# Mutating a minibinder against a Paenibacillus larvae heat shock protein

The starting design is a helical, 70-residue minibinder that rests three of its helices against a heat shock protein from Paenibacillus larvae.

Target sequence, possibly one domain of the protein: MKNQPLSSNINWKSIHAQANEVLGEDFWQDMAGLLPKNGPRIDVYQTEEEWWMSAELPGLYSAEQISLCVSGHGLVLRGELVRPFSVMDHQILRAERFFGPFECKVPFPAQSKLDFKEMTAHYYNGLLTVRIPLQQDQKETKIPIEFA

Starting binder: ESTKSRYLKRMAKLVKRLKKEYGDNDEVNEYLAELFVMIAKRFGDKPDEDMIKLLKQFPSIYYYFNFFLN

Binder helix 1 follows the target's helical stretch from I15 to M31, mixing hydrophobic contacts with salt bridges. Helix 2 reaches target I10 and W12 at one end and target M31 and L35 at the other. Helix 4 lays aromatic side chains across the strands and loops around target H73 and P107.

All structures and binding effects here are computational estimates that experiments would have to confirm. Each design is made from the running best and compared with it.

## R10F and K19R

Binder R10 lies against target V22 and L23, hydrogen-bonds to the L23 backbone and forms a salt bridge with target D26. Binder K19 has no lasting contact. With both mutated, predicted affinity stays about level, so the starting design remains the running best.

F10 keeps only the contact with target L23, which suggests that the arginine's polar interactions are dispensable, at least with a large hydrophobic replacement.

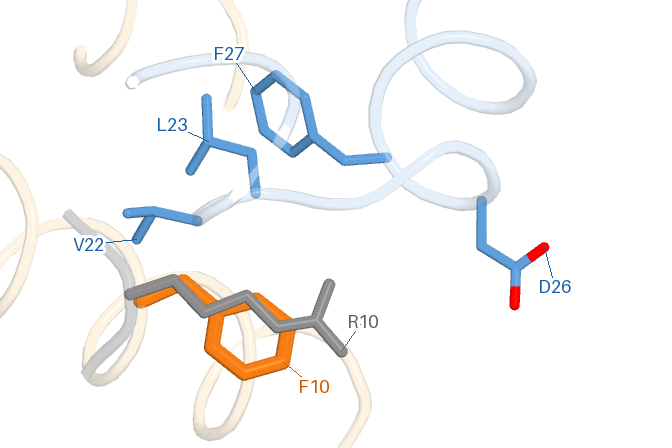
R10F, with the old side chain in gray, the new one in orange and target V22, L23, D26 and F27 in blue. Dashes in these pictures mark polar contacts in a single prediction; the text goes by what most predictions agree on, which may be fewer bonds.

## K13E and K19T

Binder K13 leans on target V22, while K19 again has no steady partner. The pair is predicted to be harmless but brings no gain and is set aside.

E13 still touches target V22, and binder R17 now joins it. The contact probably uses the side chain's carbon stem, which survives the charge reversal.

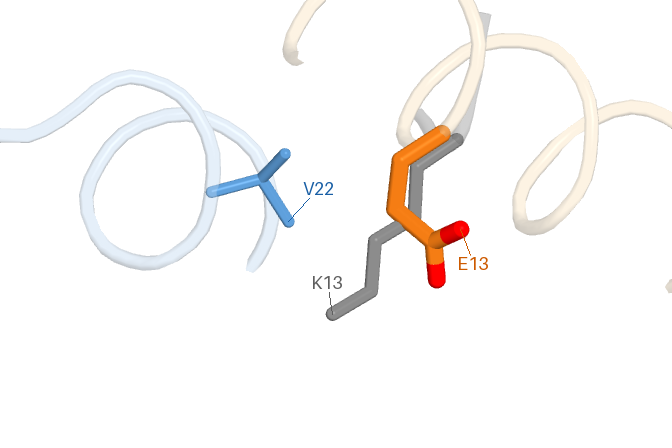
K13E beside target V22.

## E21D, G23K and D26E

Binder E21 hydrogen-bonds to target Q18, loop residue G23 makes no regular contact, and binder D26 grazes target P109 and A110. This design scores about even with the running best and is not kept.

The shorter D21 loses its hydrogen bond, K23 finds no partner, and E26 settles against target P109. The loss and gain may cancel, or both may be minor.

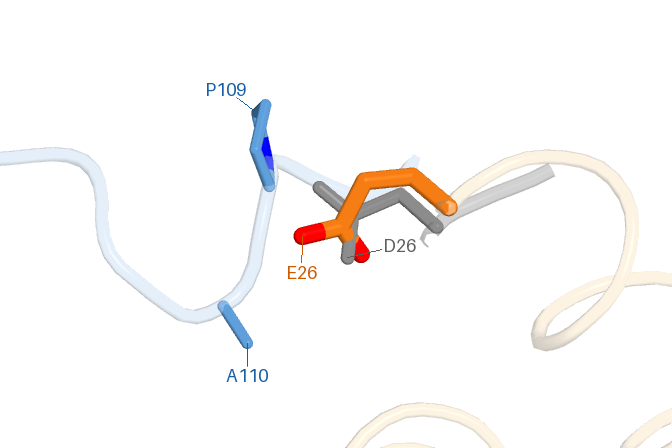
Binder D26E near target P109 and A110.

## D26Q, R42Y and F68L

Binder D26 skims target P109 and A110, and F68 rests on target P107. Binder R42 contacts target M31 and forms a salt bridge with target D30. Predicted affinity hardly moves, and the running best stands.

Q26 reaches target P109, while L68 only brushes target K105 and P107. Y42 gives up the salt bridge but adds target L34, and binder Y7 gains hydrogen bonds to the backbone of target D26 and F27. These additions may offset the losses.

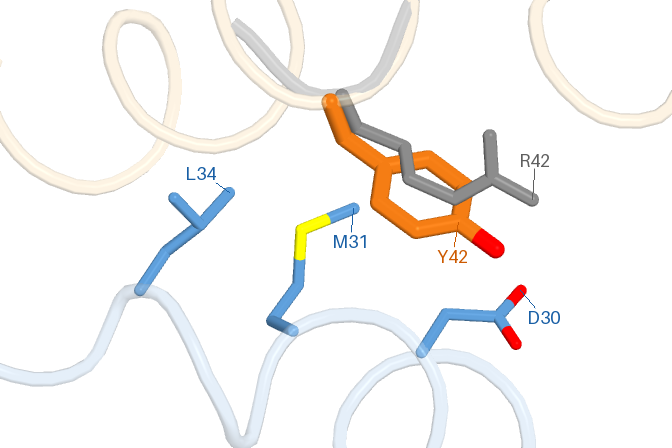
R42Y with target D30, M31 and L34.

## K19E, I39M and R42K

On binder helix 2, I39 touches target F27 and R42 pairs with target D30. Binder K19 is outside the interface. Together the mutations are predicted to be neutral, and none is retained.

M39 spans target F27 and M31. K42 trades the salt bridge for a hydrogen bond to the target D30 backbone and reaches target L34, while binder Y7 again gains backbone hydrogen bonds. This patch seems to accept several arrangements of long side chains.

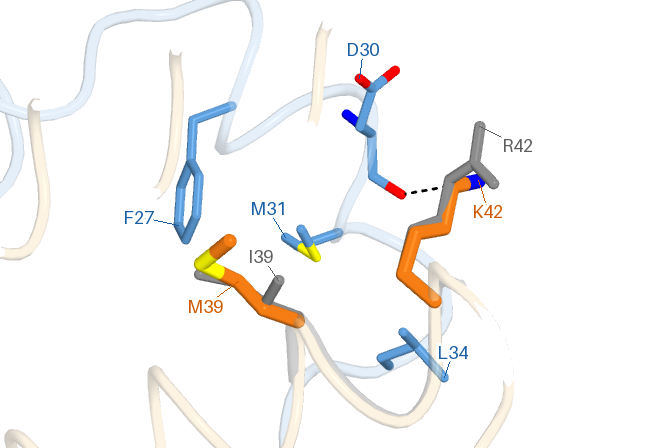
R42K and I39M among target F27, D30, M31 and L34.

## R17Y, N25D and I39G

Binder R17 forms a salt bridge with target E21, loop residue N25 touches target I10, and I39 sits against target F27. Predicted affinity falls, and the design is dropped.

Y17 rests on target Q18 and D25 stays by target I10, but G39 loses target F27. Binder Y7 also loses target D30 and M31, although binder R6 gains a salt bridge to target D26. Glycine is a plausible culprit because it removes hydrophobic bulk and destabilizes helices, but its effect is not isolated.

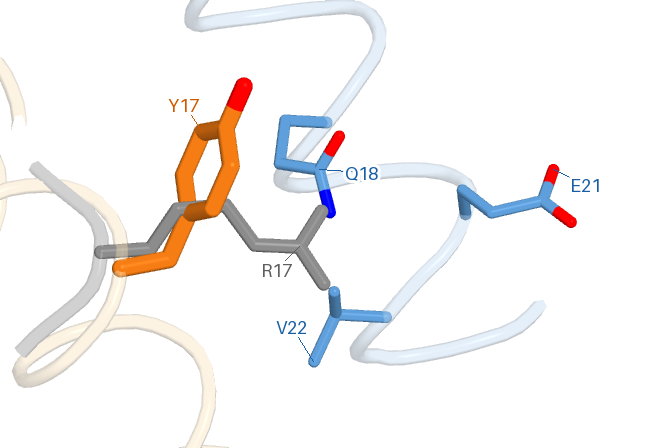
R17Y alongside target Q18, E21 and V22.

## L14Y and R17S

Binder L14 nestles among target Q18, A19, V22 and L23, one turn from the salt bridge between R17 and target E21. The double mutant scores roughly level with the running best, which stays.

Y14 keeps those neighbours and hydrogen-bonds to the target I15 backbone, while S17 bonds to target Q18. Elsewhere, binder R10 loses target V22 and binder Y31 loses target A19. The larger ring apparently fits at some cost to nearby packing.

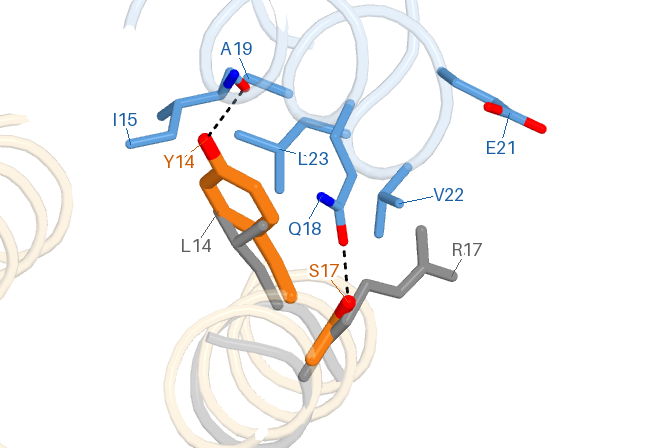
L14Y and R17S with target I15, Q18, A19, E21, V22 and L23.

## E30V, R42K and F67Y

Binder E30 touches target P107, and R42 pairs with target D30. Binder F67 covers target H73, G74, V76 and K105 through P107. Predicted affinity is essentially unchanged, so nothing carries forward.

V30 scarcely reaches target P107, and K42 again bonds to the target D30 backbone. Y67 gains a hydrogen bond to the target L75 backbone but loses target V76 and V106, while binder Y63 loses target P109. The new bonds may merely compensate for lost packing.

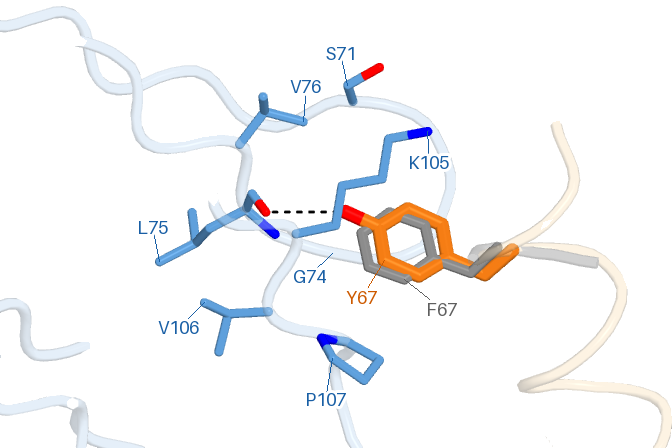
F67Y against target S71, G74, L75, V76, K105, V106 and P107.

## R17E, N25A and F43R

Binder R17 pairs with target E21, N25 contacts target I10, and F43 just grazes target D30. The combination is predicted to be harmless, with no benefit to keep.

E17 and A25 make only glancing contacts, R43 makes no steady one, and binder E21 loses its hydrogen bond to target Q18. Since even a charge reversal is tolerated, the salt bridge from position 17 probably contributes little.

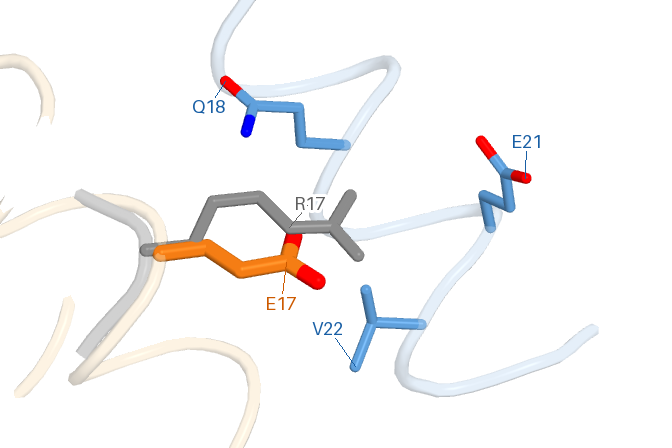
R17E near target Q18, E21 and V22.

## M38L and N66D

Binder M38, on helix 2, lies against target M31 and L35. Binder N66, on helix 4, has no consistent partner. Predicted affinity rises, and this design becomes the running best.

L38 keeps both contacts and adds target L34, while D66 stays off the interface. Leucine is branched and less flexible than methionine, so it may fill this hydrophobic patch at a lower entropic cost. An indirect contribution from N66D cannot be excluded.

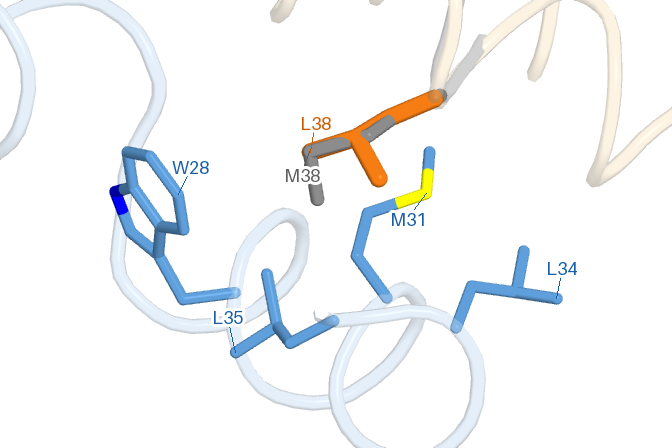
M38L with target W28, M31, L34 and L35.

## N25D

Binder N25, in the loop before helix 2, touches target I10. Mutated alone, it gives a design that scores about the same as the running best and is not adopted.

D25 lightly brushes target S8 and I10. Aspartate is close to asparagine in size, and its charge seems to matter little here.

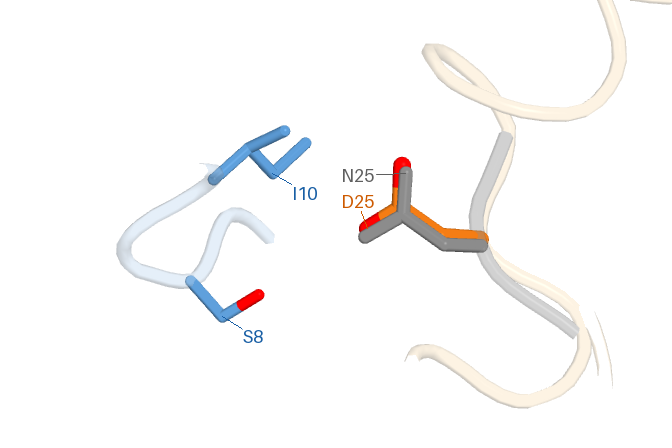
N25D beside target S8 and I10.

## E27V

Binder E27, near the start of helix 2, rests against target I10 and W12. Valine is predicted to be helpful and joins M38L and N66D in the running best.

V27 touches the same residues, so the gain probably comes from better-matched chemistry. Covering isoleucine and tryptophan with a nonpolar side chain avoids the cost of partly stripping water from a carboxylate.

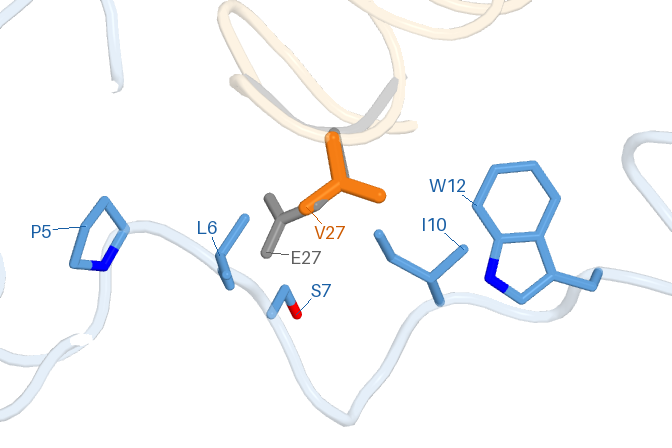
E27V with target P5, L6, S7, I10 and W12.

## N25D, D26N and Y62M

In the running best, binder N25 only skims target I10, binder D26 sits on target P109, and Y62 has no stable target contact. This design scores above the running best and replaces it, carrying all three mutations forward.

D25, N26 and M62 show the same contact pattern as their predecessors, so contacts do not explain the gain. N25D alone is neutral in the earlier background, which points tentatively to the other mutations or to the combination.

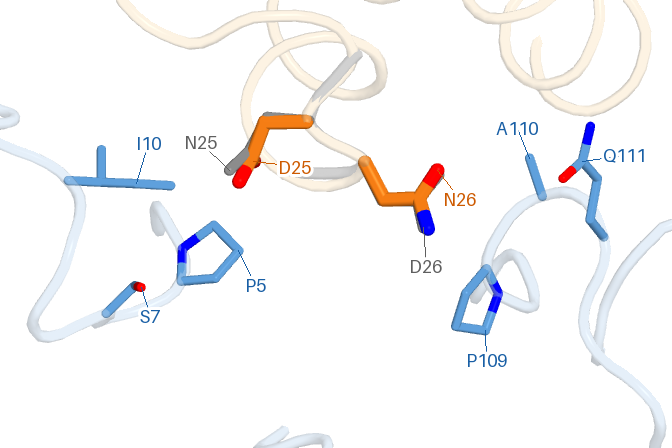
Binder D26N and N25D with target P5, S7, I10, P109, A110 and Q111.

## R10A, N26L and L38Q

Binder R10 engages target V22, L23 and D26, and binder N26 touches target P109. Binder L38 covers target M31, L34 and L35. Predicted affinity falls sharply, and the mutations are discarded.

A10 keeps its nonpolar contacts but loses the polar ones, L26 stays on target P109, and Q38 is left with only faint contacts. Binder Y7, L14 and E30 also lose packing. Given that R10F shed the same polar interactions without predicted harm, a polar amide in the hydrophobic patch is the leading suspect, though lost bulk at position 10 could contribute.

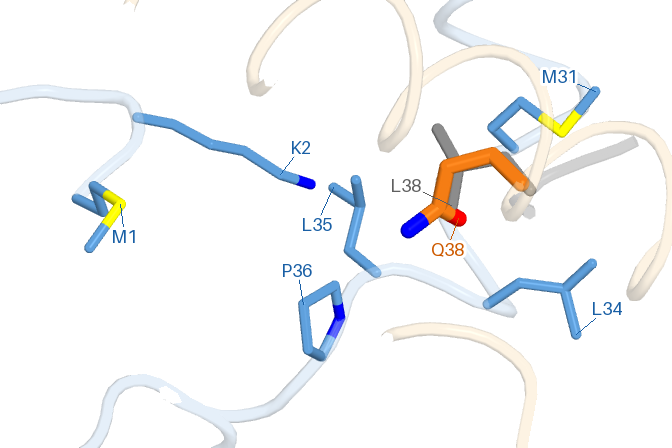
L38Q with target M1, K2, M31, L34, L35 and P36.

## N26L and F67T

Binder N26 rests on target P109, and F67 spreads across the strands around target V76 and V106. The pair is predicted to be harmful and is not kept.

L26 has no steady contact this time, and T67 holds only target H73 and P107. Binder E30 loses target P107, while binder Y64 loses target P109 and its hydrogen bond to the target A110 backbone. Threonine is probably too small to replace the ring, although N26L may share the blame.

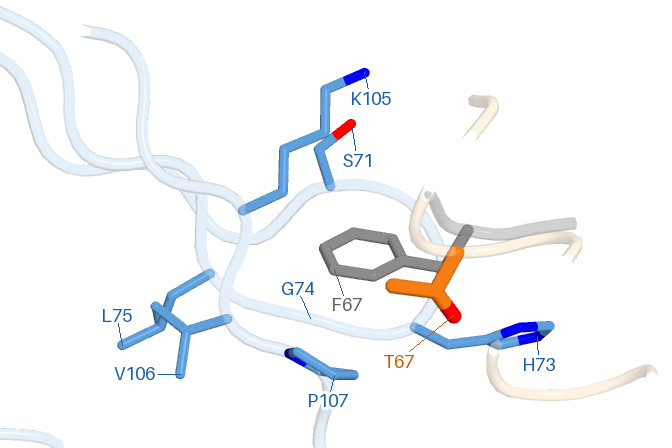
F67T against target S71, H73, G74, L75, K105, V106 and P107.

## Y63H

Binder Y63, on helix 4, contacts target H73, P109 and A110 and hydrogen-bonds to the target F108 backbone. The histidine variant scores far below the running best, so tyrosine stays.

H63 keeps the hydrogen bond and target A110 but loses target H73 and P109. Binder Y64 also loses its packing against target A110. The hydrogen bond alone appears insufficient, and the larger, more hydrophobic ring likely supplies much of this position's value.

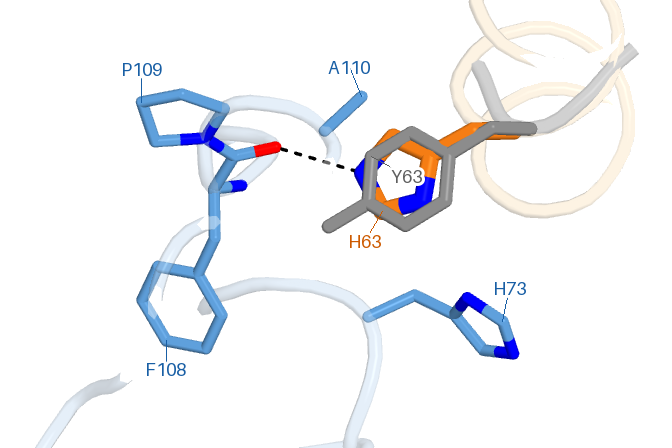
Y63H among target H73, F108, P109 and A110.

## K41R

Binder K41, on helix 2, makes only marginal contact with target L34. Predicted affinity holds steady with arginine, and the running best is unchanged.

R41 is just as peripheral, so exchanging one long cationic side chain for another probably offers the target nothing new.

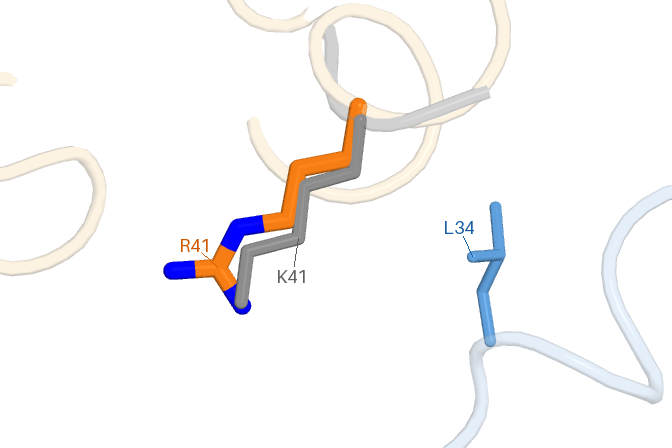
K41R next to target L34.

## E30W

Binder E30 lies against target P107. Tryptophan is predicted to be neutral and is left out.

W30 touches the same proline, while binder F68 gains target K105 and binder Y64 loses packing against target A110. The ring finds no additional partner, which may be why its bulk brings no benefit.

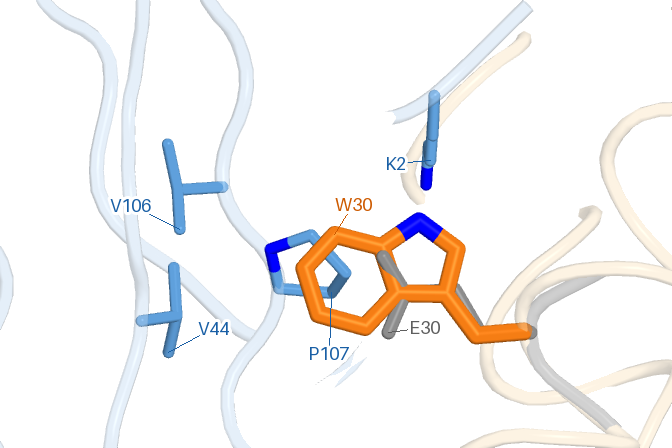
E30W with target K2, V44, V106 and P107.

## Y7F and R42E

Both binder residues engage target D30, Y7 through a hydrogen bond and R42 through a salt bridge. Y7 also touches target F27 and M31, and R42 touches target M31 and L34. With both mutated, predicted affinity falls, and the design is rejected.

F7 keeps its packing and adds target D26 but cannot make the hydrogen bond. E42 retains only target M31. Designs with Y42 or K42 tolerate losing the salt bridge, so likelier causes are repulsion between E42 and target D30, the missing tyrosine hydroxyl, or both.

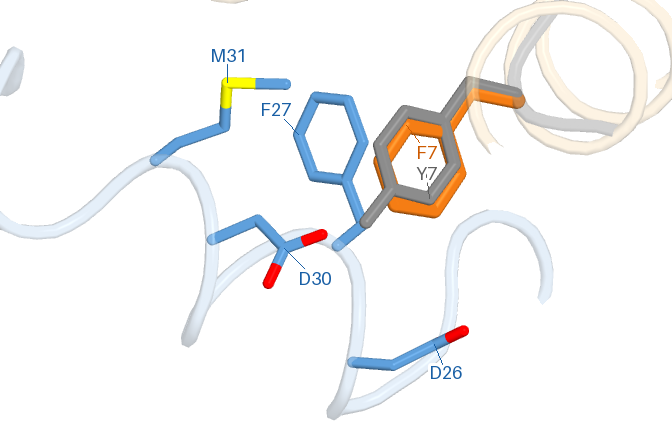
Y7F beside target D26, F27, D30 and M31.

## The best design and what this target wants

The best design overall carries N25D, D26N, E27V, M38L, Y62M and N66D. It scores far above the starting design, and its interface is predicted with confidence.

Final binder: ESTKSRYLKRMAKLVKRLKKEYGDDNVVNEYLAELFVLIAKRFGDKPDEDMIKLLKQFPSIMYYFDFFLN

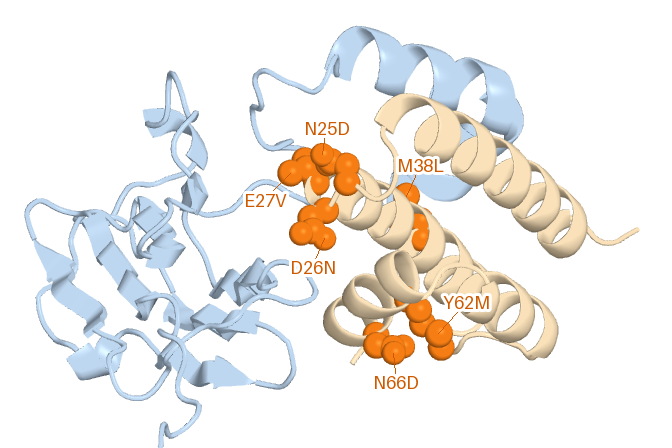
The final complex, with the target in pale blue, the binder in pale orange and side chains that differ from the start as orange spheres.

The predictions favor large aromatic side chains on binder helix 4, facing target H73 and K105 through A110. Y63 has the clearest support, from a single mutation. Position 67 appears to accept phenylalanine or tyrosine, whereas the design with threonine fares worse.

On helix 2, they favor compact hydrophobic residues: valine at 27 against target I10 and W12, and probably leucine at 38 against target M31, L34 and L35. Isoleucine or methionine suits position 39, next to target F27. Near target D30, they favor keeping binder Y7 and a non-acidic residue at 42. Glutamine at 38, glycine at 39 and glutamate at 42 look best avoided, though each appears only alongside other mutations.

Binder positions 13, 17, 19, 30 and 41 tolerate substitutions, and designs that add hydrogen bonds show no predicted gain. Overall, the predictions favor close nonpolar coverage of the target's hydrophobic patches, with the aromatic anchors left intact.